User: The target is a PX domain-containing protein: MSIKHHTQSLARFYTVSEPRRHPRGHTVYKVTARIVSRRNPEDVQEIVVWKRYSDFKKLHKDLWQIHKNLYRHTELFPPFAKAIVFGRFDETVIEERRQCAEDLLQFSANIPALYNSKQFEDFFKVLSQGDLHLSSSPTIPC

The starting minibinder is: MRLRASRSFRDLLEQFIFFAERAKRYIGPRNMRIYLAGAFYQLERETPDNPELGEAFRELAESFKGDPDFGEKALKFVRELLRQ

A model of the two together, with the target as the first chain:
């Protein structure tokens, strides 16, 4: 933490992959964040969380509200897959949701108002019931 | 197009190139186009003294969905700016 004026010299890259059927019946996706610094580009920080469609839908709604209140040009904000109850296990629906989630995260990567938002940061955190110490989470994410 | 940029703006252009060249290691072509478009959106906001340059960033960023060569064009555009 010796040079604070270079904290803005980070890039954030996101992938959404590996759709899996959760035992409770919904699809979960592997979300991988890779954070690269200009000072130490070979020292890539990797964060992995598992998320489902409803997590992405909530994030999309929250980030849309931030973006539309701050930016005049909203036509580039990525669309989001509609909620589908019937056919949600269809491979094409699973892939569309994966792609829309990935688009949302990667669009947010270059917009400080989005990636620094509480909602975006909370998306990558796991909180256990009754304990805010992250190393003792009693549940698997999603 | 004439770039008369502050040192901080030229550093942003160099940072864009630095990370854009490394992005290929981590994200696929579709995400690369989205990443670069978002970066151009930010570069437009940082060009207060040159409305033609800001418009060029915006026009390129808006083409990312319809132009399969957007990524190559975006990198070429910024590299040419840095040579001026």
């Amino acid at each position: 933490m010796s040079i604070k004026h270079h904290t803005q010299s980070l890039a954030r890259f996101y992938t959404v992959s590996e759709p899996r059927r959760h035992p409770r019946g919904h699809t979960v996706y592997k979300v991988t964040a890779r954070i690269v610094s200009r000072r130490n580009p070979e020292d890539v920080q990797e964060i992995v969380v598992w998320k489902r469609y409803s997590d992405f839908k909530k994030l999309h709604k929250d980030l849309w509200q931030i973006h539309k209140n701050l930016y005049r040009h909203t036509e580039l904000f990525p669309p989001f897959a509609k909620a589908i109850v019937f056919g949600r296990f269809d491979e094409t629906v699973i892939e569309e949701r994966r792609q829309c989630a990935e688009d949302l995260l990667q669009f947010s990567a270059n917009i400080p108002a989005l990636y620094n938002s509480k909602q975006f940061e909370d998306f990558f955190k796991v909180l256990s019931q009754g304990d805010l110490h992250l190393s003792s989470s009693p549940t698997i994410p999603c | 197009m004439r770039l008369r940029a502050s040192r901080s703006f030229r550093d942003l252009l160099e940072q864009f190139i630095f990370f854009a060249e490394r992005a290929k290691r981590y994200i696929g072509p579709r995400n690369m186009r989205i990443y670069l478009a978002g970066a151009f959106y930010q570069l437009e906001r940082e060009t207060p003294d040159n409305p033609e340059l800001g418009e060029a960033f915006r026009e390129l960023a808006e083409s990312f969905k319809g132009d399969p060569d957007f990524g190559e064009k975006a990198l070429k555009f910024v590299r040419e700016l840095l040579r001026q």

Structures and binding changes here are all computed predictions, not laboratory measurements.

Explain what Q15V, Y26D and G38Y together do to binding.

Expert: In binder helix 1, Gln15 hydrogen-bonds to target Ser9, and Tyr26 lies across target Phe13, Arg34, Val36 and Val44. Gly38, in helix 2, grazes target Asn110. The substitutions greatly impair predicted binding, so the start remains the parent sequence. Val15 loses the hydrogen bond, Asp26 hardly reaches the target, and Tyr38 meets target Leu76, Asn110 and Ile111. Trading a ring for a charge on a largely nonpolar patch is probably costly, though no substitution is isolated.

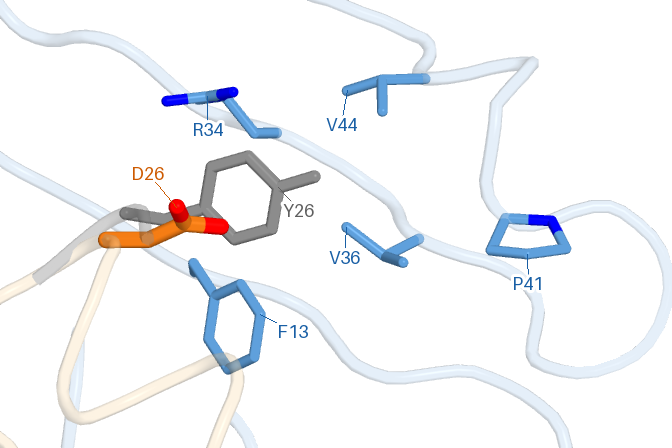
Y26D near target Phe13, Arg34, Val36 and Val44, with the old side chain gray, the new one orange and target residues blue. In every panel, a dashed line is a polar contact in that particular model; the text follows the consensus of the predictions, so the two can differ.

User: Is the variant with R22M, I34A and R45H a poorer binder than the parent sequence?

Expert: Arg22, in helix 1, brushes target Pro41. In helix 2, Ile34 contacts target Asp103, Gln106 and Phe107, and Arg45 contacts target Tyr71. The variant is predicted to bind better and becomes the parent sequence. Met22 settles against target Phe13 and Val36, Ala34 keeps only Asp103, and His45 keeps Tyr71. Methionine plausibly suits that hydrophobic strand surface better than arginine, but any of the three may contribute.

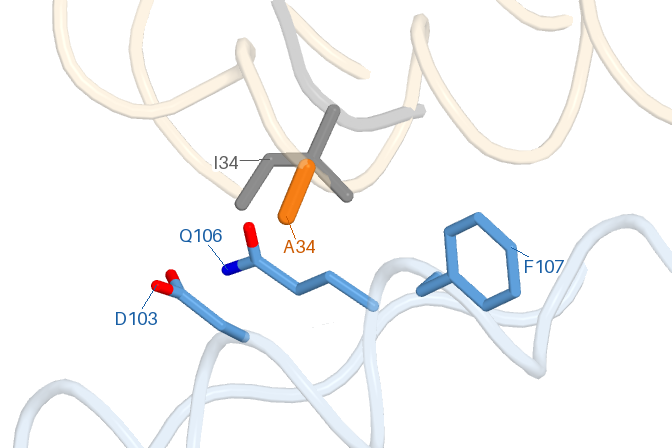
I34A beside target Asp103, Gln106 and Phe107.

User: Should I prioritize F18N with Y35L when choosing binders to make?

Expert: Phe18, in helix 1, rests against target Arg38. Tyr35, in helix 2, contacts target Phe13, Ala109 and Asn110, with its backbone hydrogen-bonded to Asn110. Deprioritize this pair, as predicted binding falls sharply. Asn18 makes no lasting contact, and Leu35 touches target Phe13 and Gln106 but loses Asn110. Both rings likely supply broad surfaces that these smaller residues cannot match.

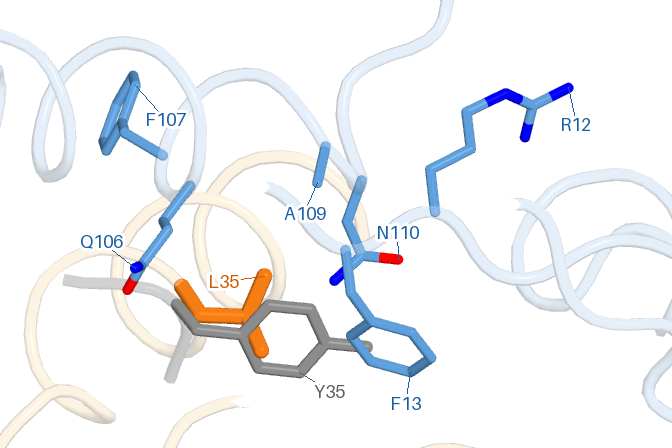
Y35L among target Phe13, Gln106, Ala109 and Asn110.

User: Is the F19E and E46S variant worth pursuing?

Expert: Phe19, in helix 1, touches target Gln8, Leu10, Ala11 and Arg38, while Glu46, in helix 2, hydrogen-bonds to target His5. The predictions say no, it binds worse. Glu19 forms a salt bridge with target Arg38 but gives up the other contacts, and Ser46 disengages. The new charge pair may not repay the lost nonpolar packing.

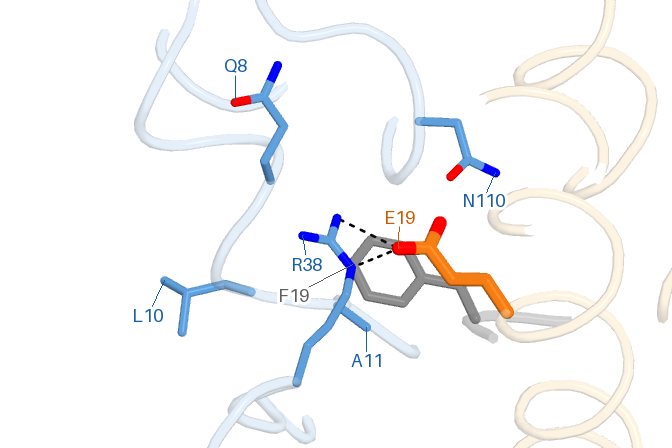
F19E near target Gln8, Leu10, Ala11 and Arg38.

User: Which better describes the variant with F9Y, A39I and E46D, stronger or weaker than the parent sequence?

Expert: Binder Phe9, in helix 1, and Glu46 both touch target His5, and Ala39, in helix 2, touches target Asn110. It is a weaker binder in the predictions. Tyr9 and Asp46 have no stable partners, while Ile39 stays against Asn110. The shorter acid or the bulkier isoleucine could matter, but the contacts single out no cause.

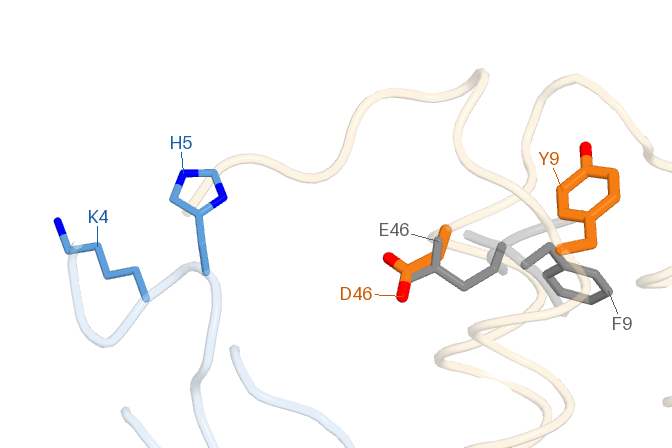
E46D and F9Y beside target Lys4 and His5.

User: Explain how Y35S with G38L affects binding.

Expert: Binder Tyr35 spans target Phe13, Ala109 and Asn110, and Gly38 only skims target Phe107, Asn110 and Ile111. The pair severely impairs modelled binding. The binder shifts on the target, with Ser35 hydrogen-bonded to Asn110 and Leu38 pressed against the same residue. Serine probably leaves the ring's space empty, while leucine may crowd a close approach of the helix.

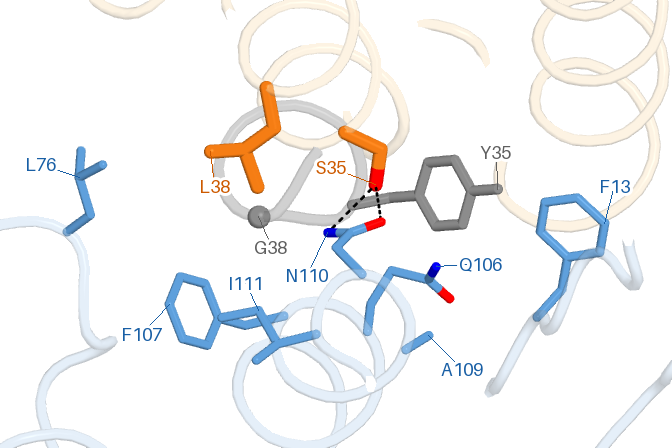
Y35S and G38L near target Phe13, Phe107, Asn110 and Ile111.

User: Does I27H make a poorer binder than the parent sequence?

Expert: Ile27, at the end of helix 1, sits against target Phe13 and Gln106. Yes, the variant is predicted to be much poorer. His27 gains a hydrogen bond to Gln106 but leaves Phe13, and contacts with target His5 and Thr7 also fade. This lone substitution suggests that hydrophobic contact with Phe13 is worth more here than a polar bond.

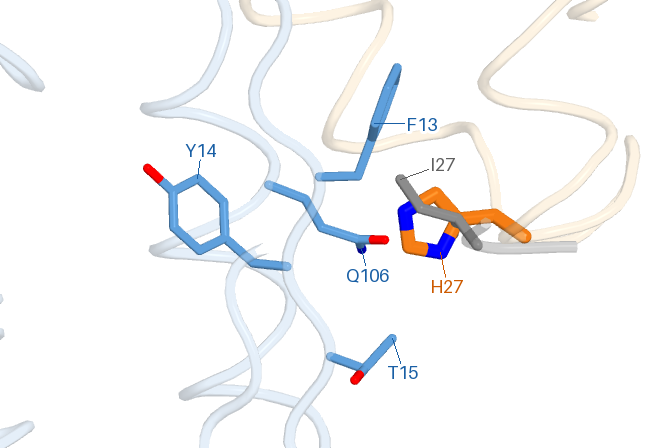
I27H beside target Phe13 and Gln106.

User: Should I prioritize the combination of Y26R, N31S and A34I?

Expert: Binder Tyr26 covers target Phe13, Arg34, Val36 and Val44. Asn31, in the following loop, hydrogen-bonds to target Glu102, and Ala34 touches target Asp103. No, computed binding falls. Arg26 keeps Phe13 and Val36 and bonds to the backbone of target Pro41, but loses Arg34 and Val44. Ser31 retains its bond, and Ile34 regains target Phe107. Reduced coverage of the strands and a positive charge near target Arg34 are possible causes.

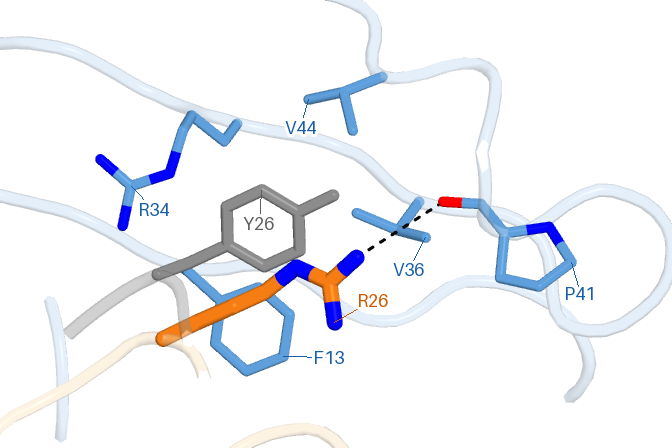
Y26R among target Phe13, Arg34, Val36, Pro41 and Val44.

User: Is F18L with Y35F worth pursuing for binding?

Expert: Binder Phe18 leans on target Arg38, and Tyr35 on target Phe13, Ala109 and Asn110. No, the variant is expected to bind far worse. Leu18 loses its hold, whereas Phe35 preserves Phe13, Asn110 and the backbone hydrogen bond. That points tentatively to position 18, where a flat ring can lie along arginine in a way leucine cannot.

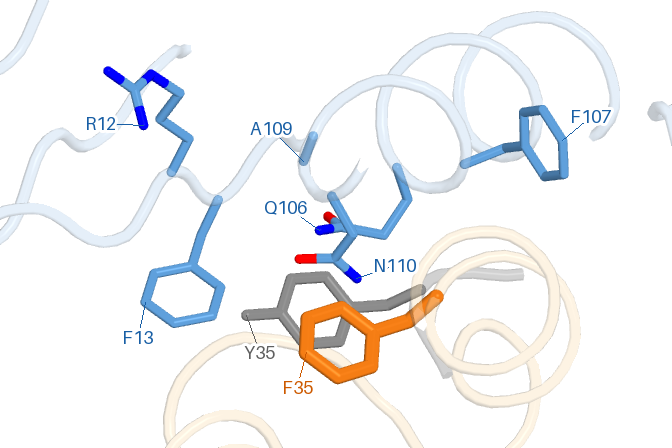
Y35F near target Phe13, Gln106, Ala109 and Asn110.

User: Is the variant pairing F9I with Y35F stronger or weaker than the parent sequence?

Expert: Binder Phe9 touches target His5, and Tyr35 again starts against target Phe13, Ala109 and Asn110. Neither, since predicted binding is about equivalent, and the parent sequence stays. Ile9 leaves His5, while Phe35 holds Phe13 and Asn110. Both that His5 contact and the tyrosine hydroxyl therefore look dispensable, which strengthens the suspicion about F18L in the previous variant.

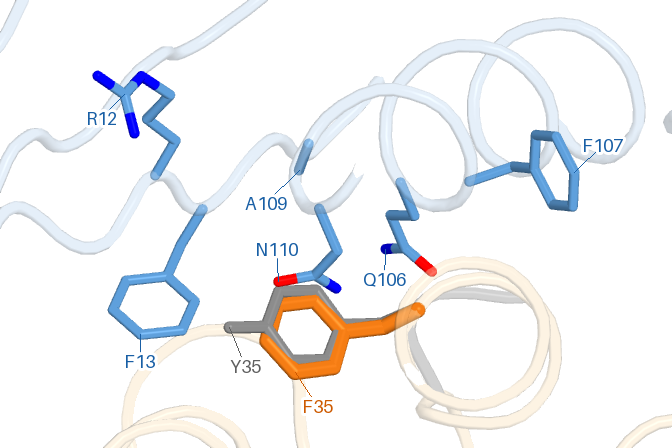
Y35F beside target Phe13, Ala109 and Asn110.

User: Explain what Q15D and Y41A do to binding.

Expert: Binder Gln15 contacts target Thr7, Gln8 and Arg38. Tyr41, in helix 2, lies among target His67, Tyr71, His73, Leu76 and Phe107, hydrogen-bonding to the backbone of His73 and Thr74. The pair enhances predicted binding and is carried into the parent sequence. Asp15 forms a salt bridge with target Arg38 and a hydrogen bond to His5. Ala41 keeps only Phe107, while binder Glu44 and Arg58 reach target His73 and Leu76, respectively. Charge pairing may help, as may extra room beside the target loop, but their effects are not separated.

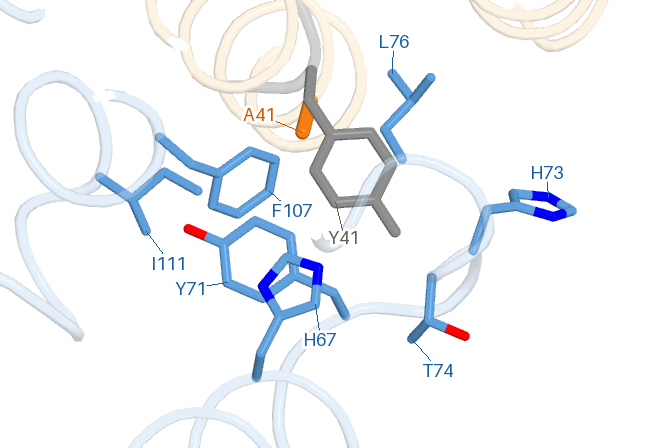
Y41A among target His67, Tyr71, His73, Leu76 and Phe107.

User: Is the variant with D15N, I27R and E46R a poorer binder than this parent sequence?

Expert: Binder Asp15 engages target His5 and Arg38, Ile27 touches target Phe13, and Glu46 now has no regular partner. Yes, it is modelled as far poorer, and the binder changes position. Asn15 replaces the salt bridge with hydrogen bonds to target Arg38 and the Gln8 backbone, and neither new arginine engages. Losing the charge pair and the hydrophobic contact with Phe13 could both hurt, the latter echoing I27H.

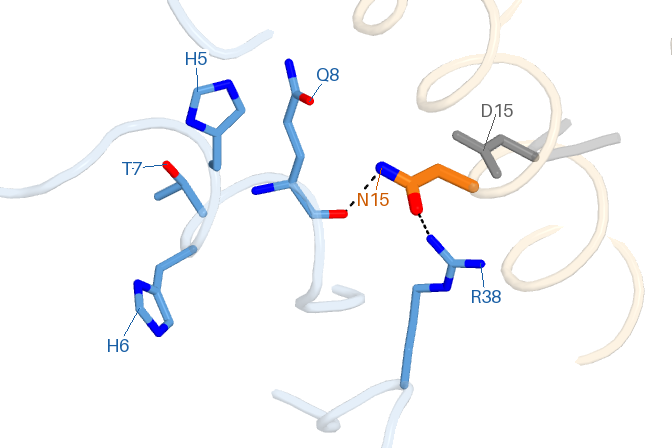
D15N near target His5, Gln8 and Arg38.

User: Should I give Y35G priority?

Expert: Binder Tyr35 links target Phe13, on a strand, with Ala109 and Asn110, on a helix. No, predicted binding drops. Gly35 retains the backbone hydrogen bond to Asn110 but none of the packing. The ring itself appears to matter, and glycine may also loosen helix 2.

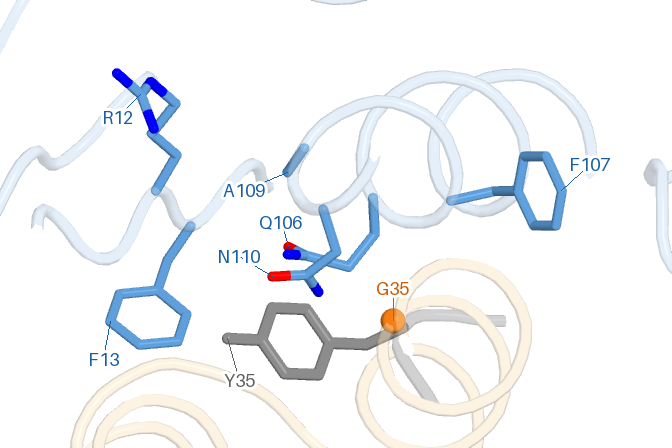
Y35G beside target Phe13, Ala109 and Asn110.

User: Is E46Y worth pursuing?

Expert: Binder Glu46 has no persistent target contact in the parent sequence. No, the variant is computed to bind worse. Tyr46 finds no partner either. Elsewhere, target Leu76 trades binder Arg58 for Ala61, but the contacts do not explain the decline.

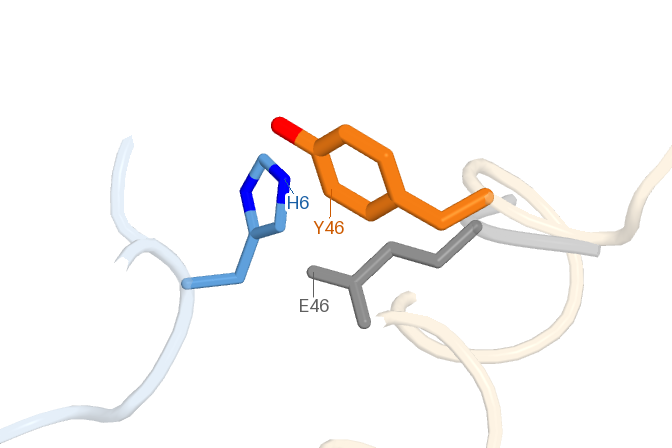
E46Y with target His6.

User: Does D49I give a stronger binder or a weaker one?

Expert: Asp49 lies in the binder loop after helix 2, without a stable target contact. Neither, as predicted binding is about the same, so the substitution is not kept. Ile49 is also unengaged, which probably explains why swapping charge for a hydrophobic group matters so little.

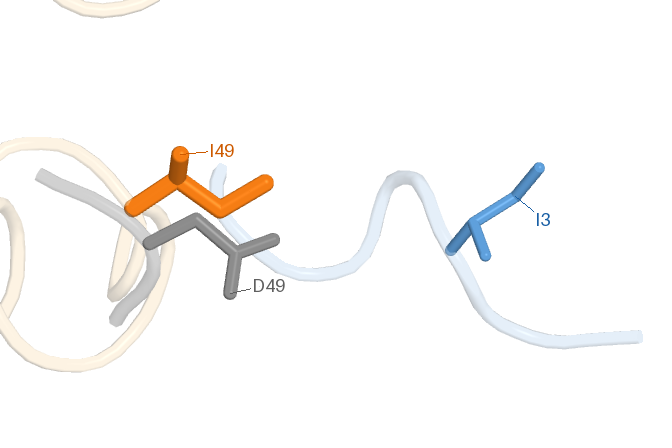
D49I with target Ile3.

User: Explain the effect of E46L on binding.

Expert: Binder Glu46, late in helix 2, makes no consistent contact. The substitution leaves modelled binding essentially unchanged, and the parent sequence stands. Leu46 also stays free of the target, so the negative charge seems unnecessary in this background.

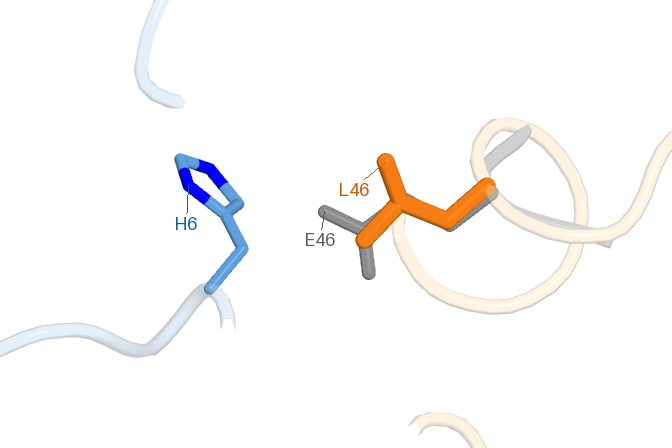
E46L with target His6.

User: Is the A37L variant a poorer binder than the parent sequence?

Expert: Ala37, in helix 2, touches target Phe107. No, it is predicted to be a better binder, and it becomes the parent sequence. Leu37 keeps Phe107 and extends to target Leu76. The gain belongs to this substitution alone, probably because the longer side chain fills space between two hydrophobic residues.

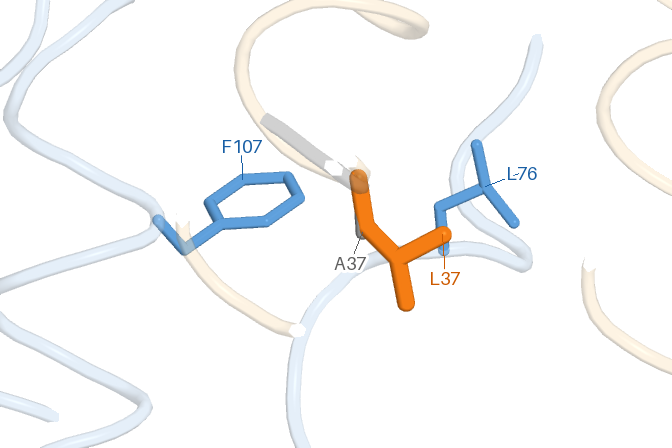
A37L beside target Leu76 and Phe107.

User: Should I prioritize Y26L with R58H?

Expert: Binder Tyr26 covers target Phe13, Arg34, Val36 and Val44, and Arg58, in helix 3, contacts target His73, Glu75 and Leu76. There is no particular reason to, as expected binding is about unchanged, and neither substitution is kept. Leu26 retains Phe13 and makes a backbone hydrogen bond to Arg34, while His58 retains Glu75 and Leu76. Position 26 may need hydrophobic character more than a ring specifically.

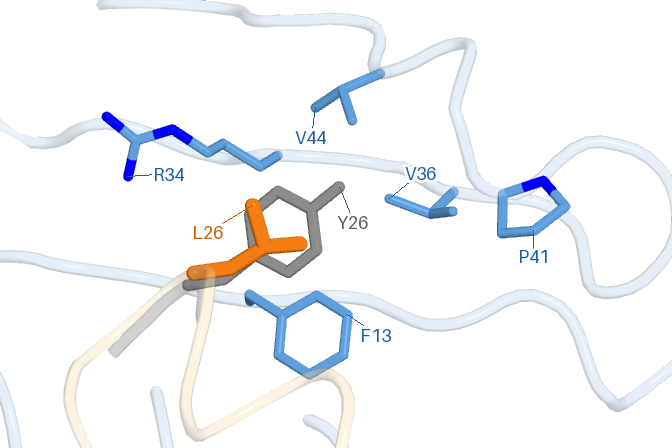
Y26L near target Phe13, Arg34, Val36 and Val44.

User: Which design is best overall?

Expert: The best carries Q15D, R22M, I34A, A37L, Y41A and R45H. It is predicted to bind far better than the start, with a confidently modelled interface: MRLRASRSFRDLLEDFIFFAEMAKRYIGPRNMRAYLLGAFAQLEHETPDNPELGEAFRELAESFKGDPDFGEKALKFVRELLRQ

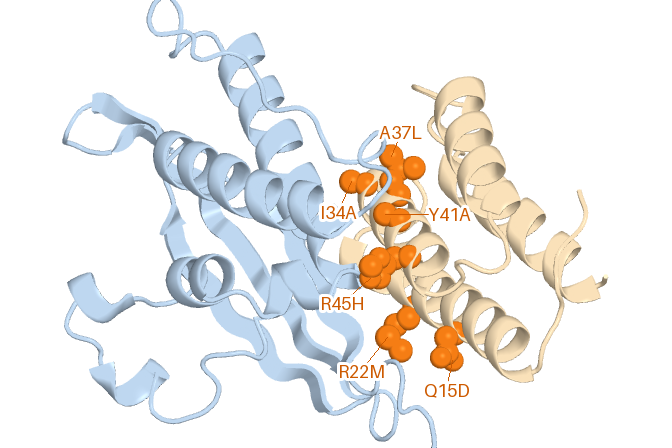
The final complex, with the target pale blue, the binder pale orange and side chains that differ from the start as orange spheres.

User: What does this target want from a binder?

Expert: The predictions favor hydrophobic cover around target Phe13, supplied by binder Met22, Ala23, Ile27, tyrosine or leucine at 26, and tyrosine or phenylalanine at 35, which also reaches target Asn110. Around target Arg38, they favor aspartate at binder position 15 and phenylalanines at 18 and 19. At target Leu76 and Phe107, they favor binder Leu37, flanked by small alanines at 34 and 41. Single substitutions support positions 27, 35 and 37, while the other preferences are inferred from combined changes or contacts.

They argue against charged residues at binder positions 19 and 26, polar or charged ones at 27, and removing the rings at 18 or 35. Bulk at 38 is also suspect, although it never appears alone. Positions 9 and 49 seem to accept isoleucine, and 46 accepts leucine, but tyrosine there lowers predicted binding.